Researcher: The binder covers a pocket on a peptidylprolyl isomerase, lined with aromatic side chains and rimmed by loops. The target sequence is: MKLLYLLPFLLSSAVAADLQIETVHAVQCDTTAQAGDLVSVHYSGFLEDGTKFDSSYDRNSPLSFKLGSGQVIKGWDQGIVGMCPGEKRKLTIPPELGYGSRGIGPIPANAVLIFDTELVDIAGLPKDEL

The starting nanobody is: QLQLVESGGGLVQAGGSLRLSCTASGSDQYMGWFRQGPGKEREFVASIETSTGSTYYADSVKGRFTISRDNAKNTLYLQMNSLKSEDTAVYYCAAFRLVREESSFDHWGKGTRVTVSS

Computed backbone of the complex, before any changes:
């Protein structure tokens, strides 16, 4: 009776609580971003319909913050851990890990957020390794 | 350090108007207004994106409220028309950027109280 399981899988609501992390450009490094690090991240943010609501590239200025400290939405604090400088990830963030049931600026209530992210820097990390 | 000071709150009859002001010592990606009604969580009201001048409104205030900014004075305004009893709240001015958590926004003002009587 495998046909009955296909329909429930398509209707799954597991996406509501799950952060989706897709590595778009992998980088190998000795030291990855960890909770407590001061990191700089370039990003573009989109709603599910493809509307771009924000981009650090348009400002030519990455966002700097202390990773894992609640300075940014939960989906970022979770999805950026383990990145190498130069690594790119696509984050699909459910509302519970974003701005929740409240809207803010261009972001409506209960929005799923999609971010293309690039880890630019981890503060205090040597940039040149022979 | 960014400082924000709201003013212009008061008691007003339903259907009336008020204009709120916020003087700021600086800015961020967005300058905006939030409000907190009795027993409710703070909610977004309106914002301006400082680089583009684009404005955004909560659905509950669209067509009734107008946000504007005087860049020379670094002053943010909220014109509130056709006020309803559900608009009763403490109104807060904020400078913020997206991806940031609300608790880590650059600064919040102390708030200005708006009471709409029926």
């Amino acid at each position: 009776m495998k046909l009955l399981y296909l329909l429930p899988f398509l209707l799954s609501s597991a996406v509501a609580a799950d952060l989706q992390i897709e590595t778009v450009h992998a980088v190998q490094c000795d030291t990855t971003a960890q909770a407590g690090d001061l990191v700089s991240v370039h990003y573009s943010g989109f709603l599910e319909d493809g509307t771009k609501f924000d981009s650090s590239y348009d400002r030519n200025s990455p966002l700097s913050f202390k990773l894992g400290s609640g300075q940014v939405i939960k989906g970022w604090d979770q999805g950026i851990v383990g990145m190498c400088p130069g690594e790119k990830r696509k984050l699909t963030i459910p509302p519970e890990l974003g701005y929740g049931s409240r809207g803010i600026g261009p972001i409506p209530a209960n929005a799923v957020l999609i971010f293309d992210t690039e880890l630019v820097d981890i503060a205090g990390l040597p940039k040149d390794e022979l | 350090q960014l400082q924000l000071v709201e003013s212009g709150g008061g008691l007003v009859q339903a259907g009336g108007s008020l204009r709120l002001s916020c003087t700021a010592s600086g800015s961020d990606q967005y300058m905006g207004w939030f409000r907190q009604g009795p027993g409710k969580e703070r909610e977004f009201v309106a914002s301006i994106e400082t680089s583009t001048g684009s404005t955004y409104y909560a659905d509950s205030v669209k067509g009734r409220f107008t946000i504007s900014r005087d860049n020379a004075k670094n002053t943010l305004y909220l014109q509130m028309n056709s006020l309803k009893s559900e608009d009763t709240a403490v109104y807060y001015c904020a400078a913020f950027r997206l991806v940031r958590e609300e608790s880590s926004f650059d600064h919040w003002g102390k708030g200005t109280r708006v009471t709409v009587s029926s």

Modeller: All structures and binding changes here come from computation rather than measurement. Numbering runs sequentially along each chain, not by an antibody scheme. Each step starts from the best design so far, the template.

Researcher: What do the binder replacements Tyr56Met, Val99Phe and Glu101Ile do to the interaction?

Modeller: They are predicted to loosen it greatly. The template's Val99 sits in the pocket against target Tyr43, Leu63, Val72, Trp76 and Phe115. Phenylalanine may be too large there, but the variant cannot be placed reliably, so the cause is uncertain.

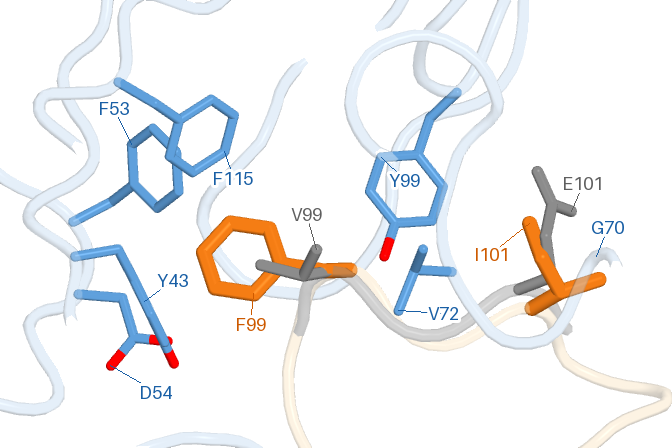
Val99Phe and Glu101Ile near target Tyr43, Val72 and Phe115, with old side chains gray, new ones orange and target residues blue. Dashes in these pictures mark polar contacts in a single prediction; the description keeps to bonds found in a majority of the models.

Researcher: How should Phe96Met with Ser103Arg compare with the template?

Modeller: Binding is likely impaired. Methionine still meets target Ile104, though a flexible chain may cover it less well than a ring. Binder Ser103 only grazes target Gly70, and arginine finds no lasting partner.

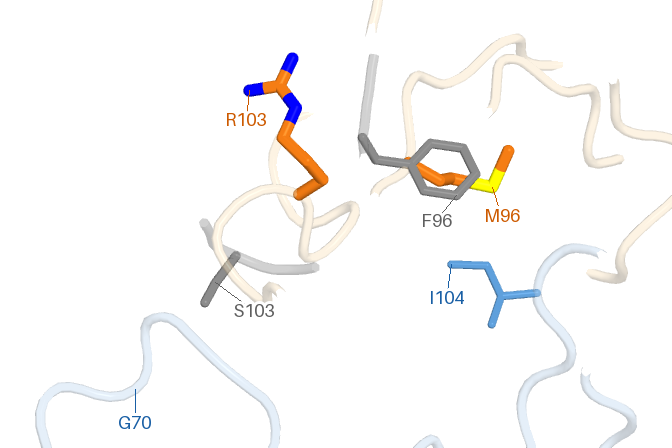
Phe96Met and Ser103Arg with target Gly70 and Ile104.

Researcher: If I introduce Val99Gly and Phe105Ile, does binding go down?

Modeller: Yes, predicted binding drops. Glycine keeps the backbone hydrogen bonds to target Ile73 and Tyr99 but leaves the pocket unfilled, while isoleucine loses the phenylalanine's contact with target Ile104. New contacts with target Phe53 and Arg59 apparently cannot compensate.

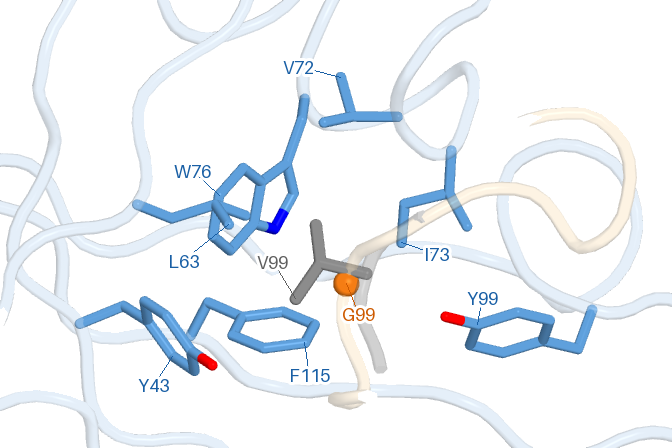
Val99Gly among target Tyr43, Leu63, Trp76 and Phe115.

Researcher: Can a variant with Gln29Lys and Leu98Trp out-bind the template?

Modeller: No, it is predicted to fall far short. Binder Gln29 hydrogen-bonds to target Asp54, and binder Leu98 nestles among target Phe53, Tyr99, Ile104, Pro106 and Ile107. Tryptophan may crowd that space, though there is no dependable model of the new contacts.

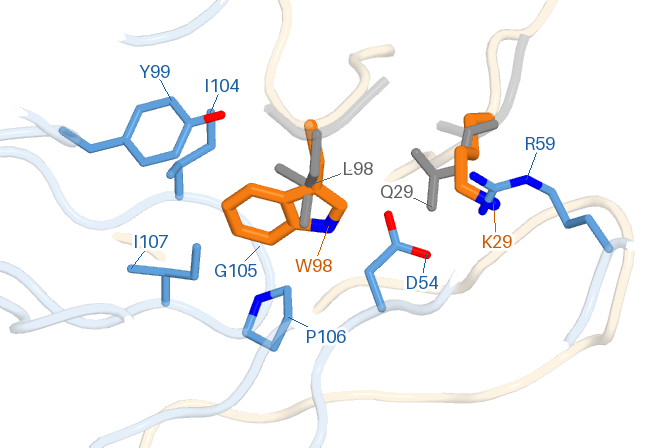
Leu98Trp and Gln29Lys near target Asp54, Tyr99 and Pro106.

Researcher: What do Glu101Arg and Ser104Ala do to the interaction?

Modeller: They tighten it in the prediction, and both enter the template. Arginine keeps the backbone hydrogen bond to target Gln71 and extends the packing along target Val72 and Ile73 to Gly70. Alanine still touches that glutamine but loses serine's hydrogen bond. The contacts explain the gain poorly: arginine lies near the positive target Lys74, and binder Glu102 loses its salt bridge to target Arg102.

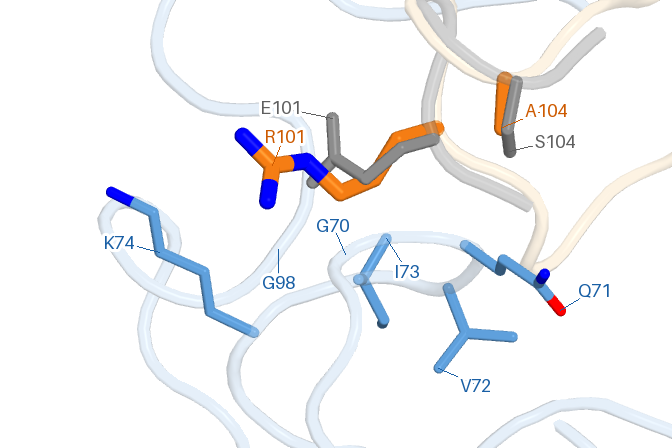
Glu101Arg and Ser104Ala beside target Gly70, Gln71 and Lys74.

Researcher: What is expected of Arg100Tyr with Phe105Ile?

Modeller: Binding is likely improved, and both are carried forward. Tyrosine preserves the hydrogen bonds to target Ser64 and Tyr99 and adds packing against target Leu63 and Val72, a nonpolar patch suited to a ring. That may outweigh binder position 105 losing contact with target Ile104, though neither replacement appears alone.

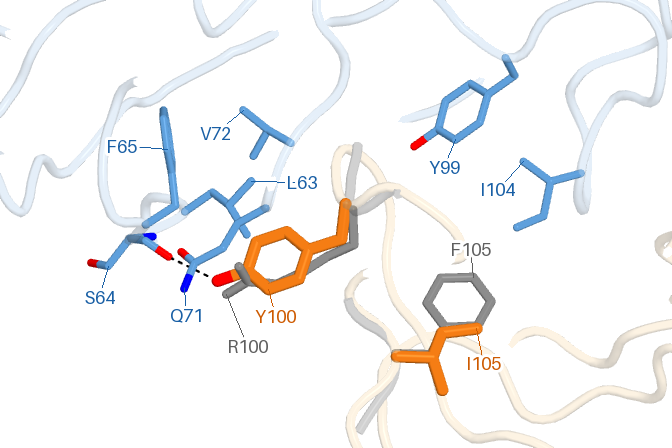
Arg100Tyr and Phe105Ile with target Leu63, Ser64, Val72 and Ile104.

Researcher: With Arg97Phe and Leu98Phe, does binding go down?

Modeller: Yes, it is expected to drop sharply. Binder Arg97 only brushes target Leu63, whereas binder Leu98 is closely surrounded and its backbone now hydrogen-bonds to target Tyr43. A ring may fit poorly in the leucine's place, but no trustworthy bound arrangement emerges.

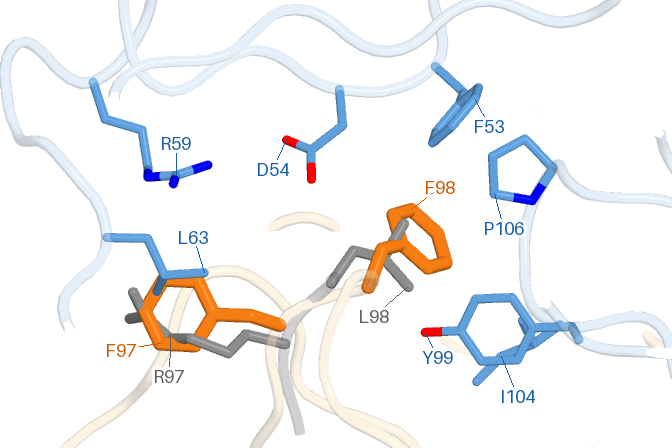
Leu98Phe and Arg97Phe near target Phe53, Arg59 and Leu63.

Researcher: Can Tyr100Arg with Arg101Lys beat the template?

Modeller: No, its computed binding falls far short. Arginine at 100 keeps the bond to target Ser64 but gives up the ring's packing and the bond to target Tyr99. Lysine no longer reaches target Gly70. Both losses may matter.

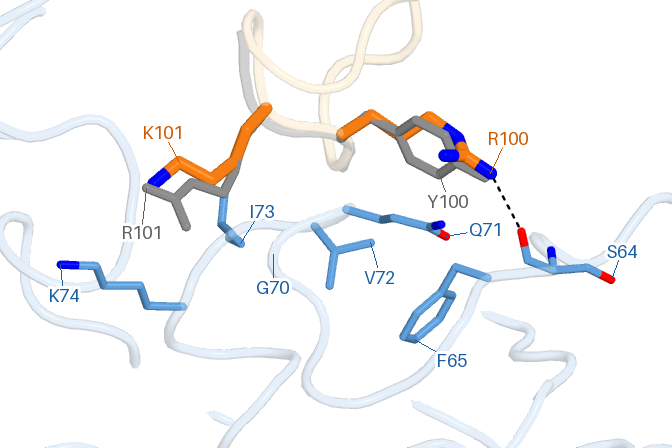
Arg101Lys and Tyr100Arg beside target Ser64, Gly70 and Val72.

Researcher: How do Arg101Phe and Ala104Asn affect the interaction?

Modeller: They loosen the modelled interaction considerably. Phenylalanine rests against target Tyr99 instead of Gly70, Val72 and Ile73, and asparagine loses alanine's contact with target Gln71. The side chains seem to release that rim loop, although the backbone bond survives.

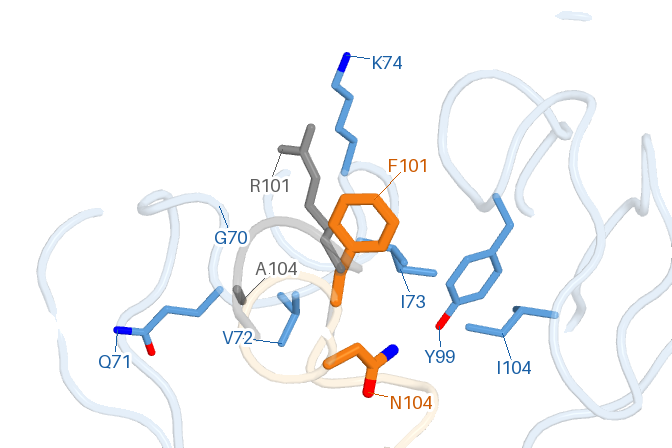
Arg101Phe and Ala104Asn with target Gln71, Ile73 and Tyr99.

Researcher: What is the outlook for Tyr56Val, Val99Leu and Arg101His?

Modeller: Binding is likely much impaired. The new valine and leucine keep their predecessors' partners, while the shorter histidine loses target Gly70 and Ile73. The backbone bonds of binder Leu98 and Tyr100 also change, so the larger leucine between them may be displacing the loop.

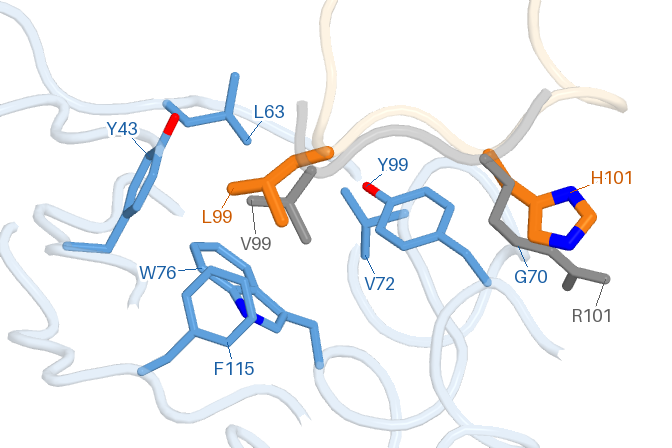
Val99Leu and Arg101His among target Tyr43, Val72 and Trp76.

Researcher: If I introduce Ser47Asn and Leu98Trp, does binding fall?

Modeller: Yes, the predicted drop is large. Position 47 loses only a faint touch on target Gly105. Tryptophan reaches target Ile104 and Gly105 but gives up packing on target Tyr99 and Ile107 and the bond to target Tyr43. Binder Tyr30, Phe96 and Tyr100 also lose contacts, suggesting that its bulk disturbs the wider fit.

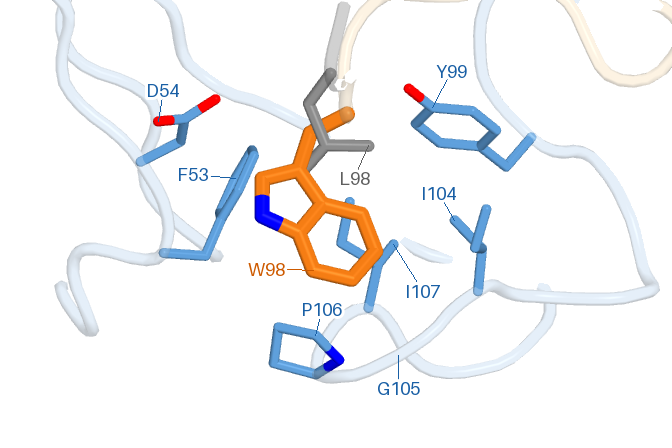
Leu98Trp among target Phe53, Tyr99, Ile104 and Pro106.

Researcher: Can the Tyr100Val and Arg101Gly variant out-bind the template?

Modeller: No, it is expected to trail by a wide margin. Valine merely skims the surface, without tyrosine's packing or hydrogen bonds, and glycine retains only the backbone bond to target Gln71. Both seem too short to cover the rim.

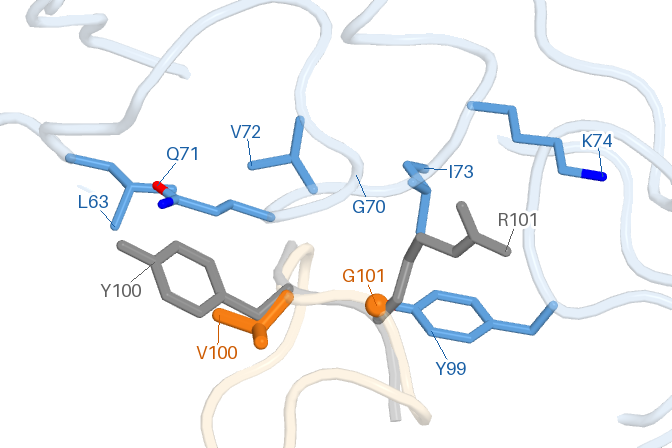
Arg101Gly and Tyr100Val near target Leu63, Gln71 and Val72.

Researcher: What do Tyr30Phe, Glu49Arg and Glu102Phe do to the interaction?

Modeller: They are predicted to tighten it, and all three join the template. The ring at 30 stays on target Pro106 without its hydroxyl. Where glutamate had no stable partner, binder Arg49 forms a salt bridge with target Asp54 and hydrogen-bonds to the backbone of target Phe53. Binder Phe102 lies against target Arg102, which the glutamate hardly reached, and aromatic faces generally suit arginine's flat, charged end.

Binder Arg101 also gains a salt bridge to target Asp77 and hydrogen bonds to the backbone of target Gly70 and Val72, and is no longer close to target Lys74. No single replacement can take the credit.

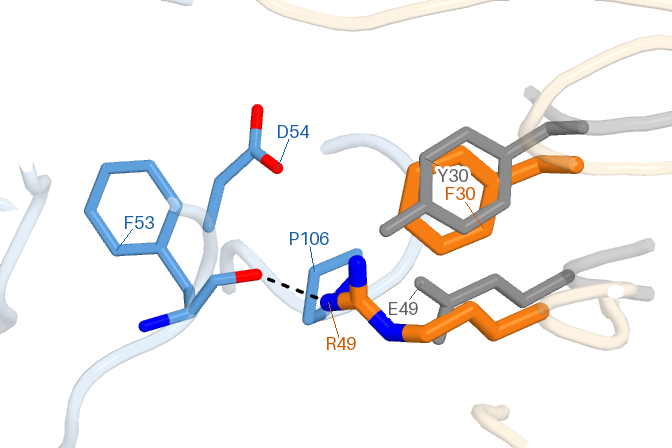
Tyr30Phe and Glu49Arg with target Phe53, Asp54 and Pro106.

Researcher: How should Tyr56Thr with Leu98Phe fare against the template?

Modeller: Binding is likely far weaker. Threonine keeps target Pro106 but loses Gly105. Phenylalanine, like tryptophan, gives up packing on target Tyr99 and Ile107, and binder Val99 loses target Tyr43. Again, a ring at 98 appears to unsettle its neighbours.

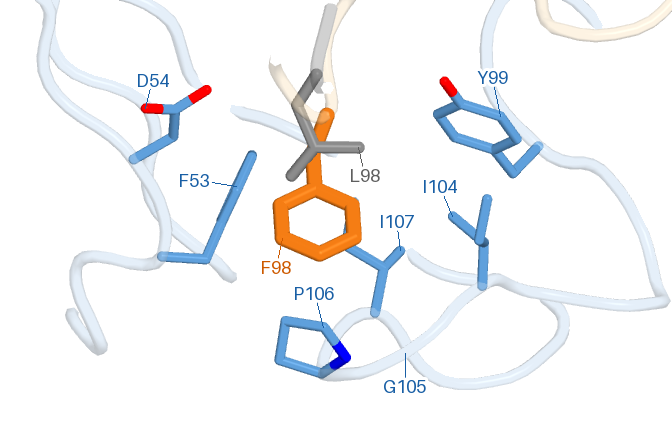
Leu98Phe among target Phe53, Tyr99, Pro106 and Ile107.

Researcher: Does binding go down with Phe96Ile and Arg101Lys?

Modeller: Yes, it drops in the prediction. Isoleucine touches target Ile104 but no longer Gly105. Lysine keeps the charge yet loses the salt bridge to target Asp77 and the bonds to target Gly70 and Val72, perhaps because it lacks arginine's broad array of hydrogen-bond donors.

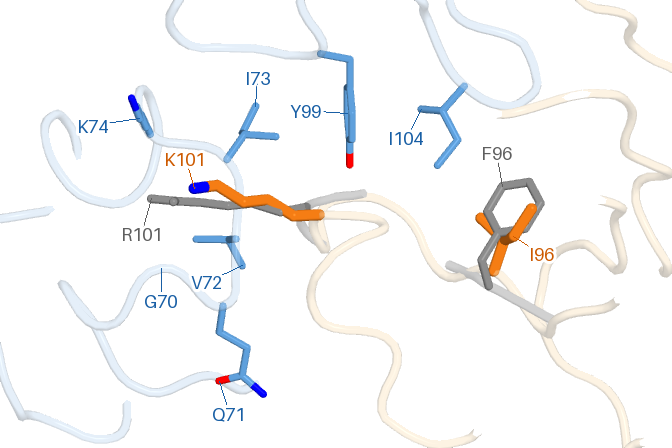
Arg101Lys and Phe96Ile with target Gly70, Val72 and Ile104.

Researcher: Can Tyr56Ser, Phe96Tyr and Tyr100Val together beat the template?

Modeller: No, modelled binding falls far short. Serine loses target Pro106, the new tyrosine loses target Gly105, and valine again forfeits target Leu63 and Ser64. Thinner coverage on both sides of the pocket is a plausible cause.

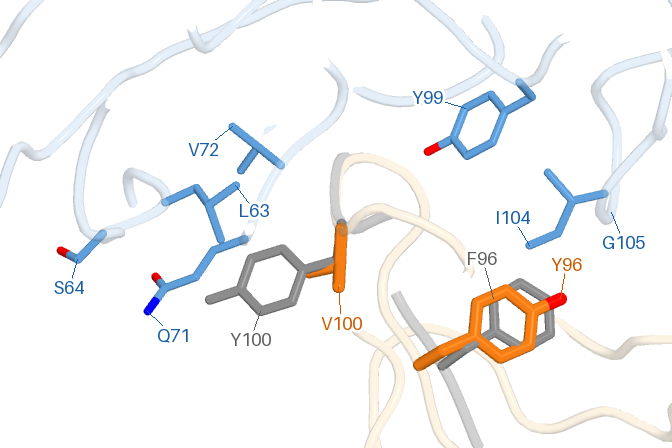
Tyr100Val and Phe96Tyr near target Leu63, Ser64, Ile104 and Gly105.

Researcher: What happens to the interaction with Leu98Ile and Phe102Gly?

Modeller: It is predicted to loosen greatly. Isoleucine keeps most of leucine's packing but loses target Asp54 and the bond to target Tyr43, possibly because it branches nearer the backbone. Glycine abandons target Arg102, and binder Arg49 loses its salt bridge. Either replacement could be responsible.

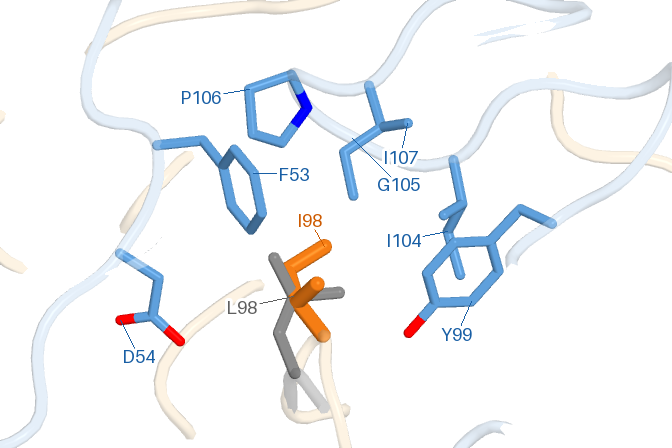
Leu98Ile among target Phe53, Asp54, Tyr99 and Pro106.

Researcher: Which design comes out best overall?

Modeller: The one carrying Tyr30Phe, Glu49Arg, Arg100Tyr, Glu101Arg, Glu102Phe, Ser104Ala and Phe105Ile. It is predicted to bind far better than the start, with a confidently modelled interface. Its sequence is: QLQLVESGGGLVQAGGSLRLSCTASGSDQFMGWFRQGPGKEREFVASIRTSTGSTYYADSVKGRFTISRDNAKNTLYLQMNSLKSEDTAVYYCAAFRLVYRFSAIDHWGKGTRVTVSS

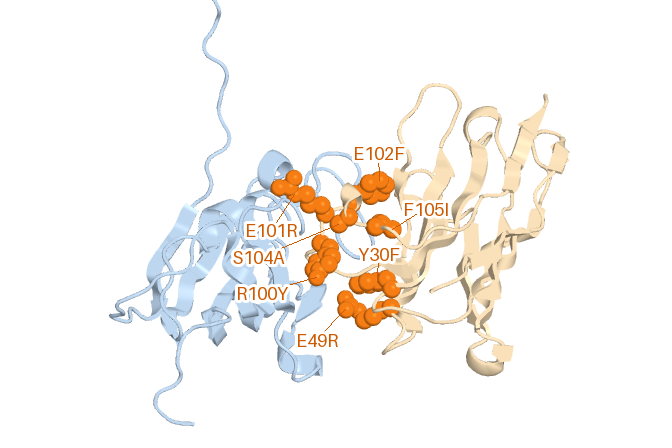
The whole final complex, with the target pale blue, the binder pale orange and side chains that differ from the start as orange spheres.

Researcher: So what does this target want from a binder?

Modeller: The predictions favor an interface carried by binder residues 98 to 102, though the replacements come in groups, so individual preferences are inferred. Leucine at 98 and valine at 99 supply compact nonpolar shapes for the pocket, anchored by backbone hydrogen bonds. Tyrosine at 100 covers target Leu63 and Val72, arginine at 101 follows the rim loop and pairs with target Asp77, and phenylalanine at 102 meets target Arg102.

Around that core, they favor aromatic side chains at binder positions 30, 56 and 96 against the target's Ile104 to Pro106 stretch, and arginine at 49 opposite target Asp54. They argue against rings or isoleucine at 98, a larger or absent side chain at 99, valine or arginine at 100, and giving up arginine at 101, even for lysine.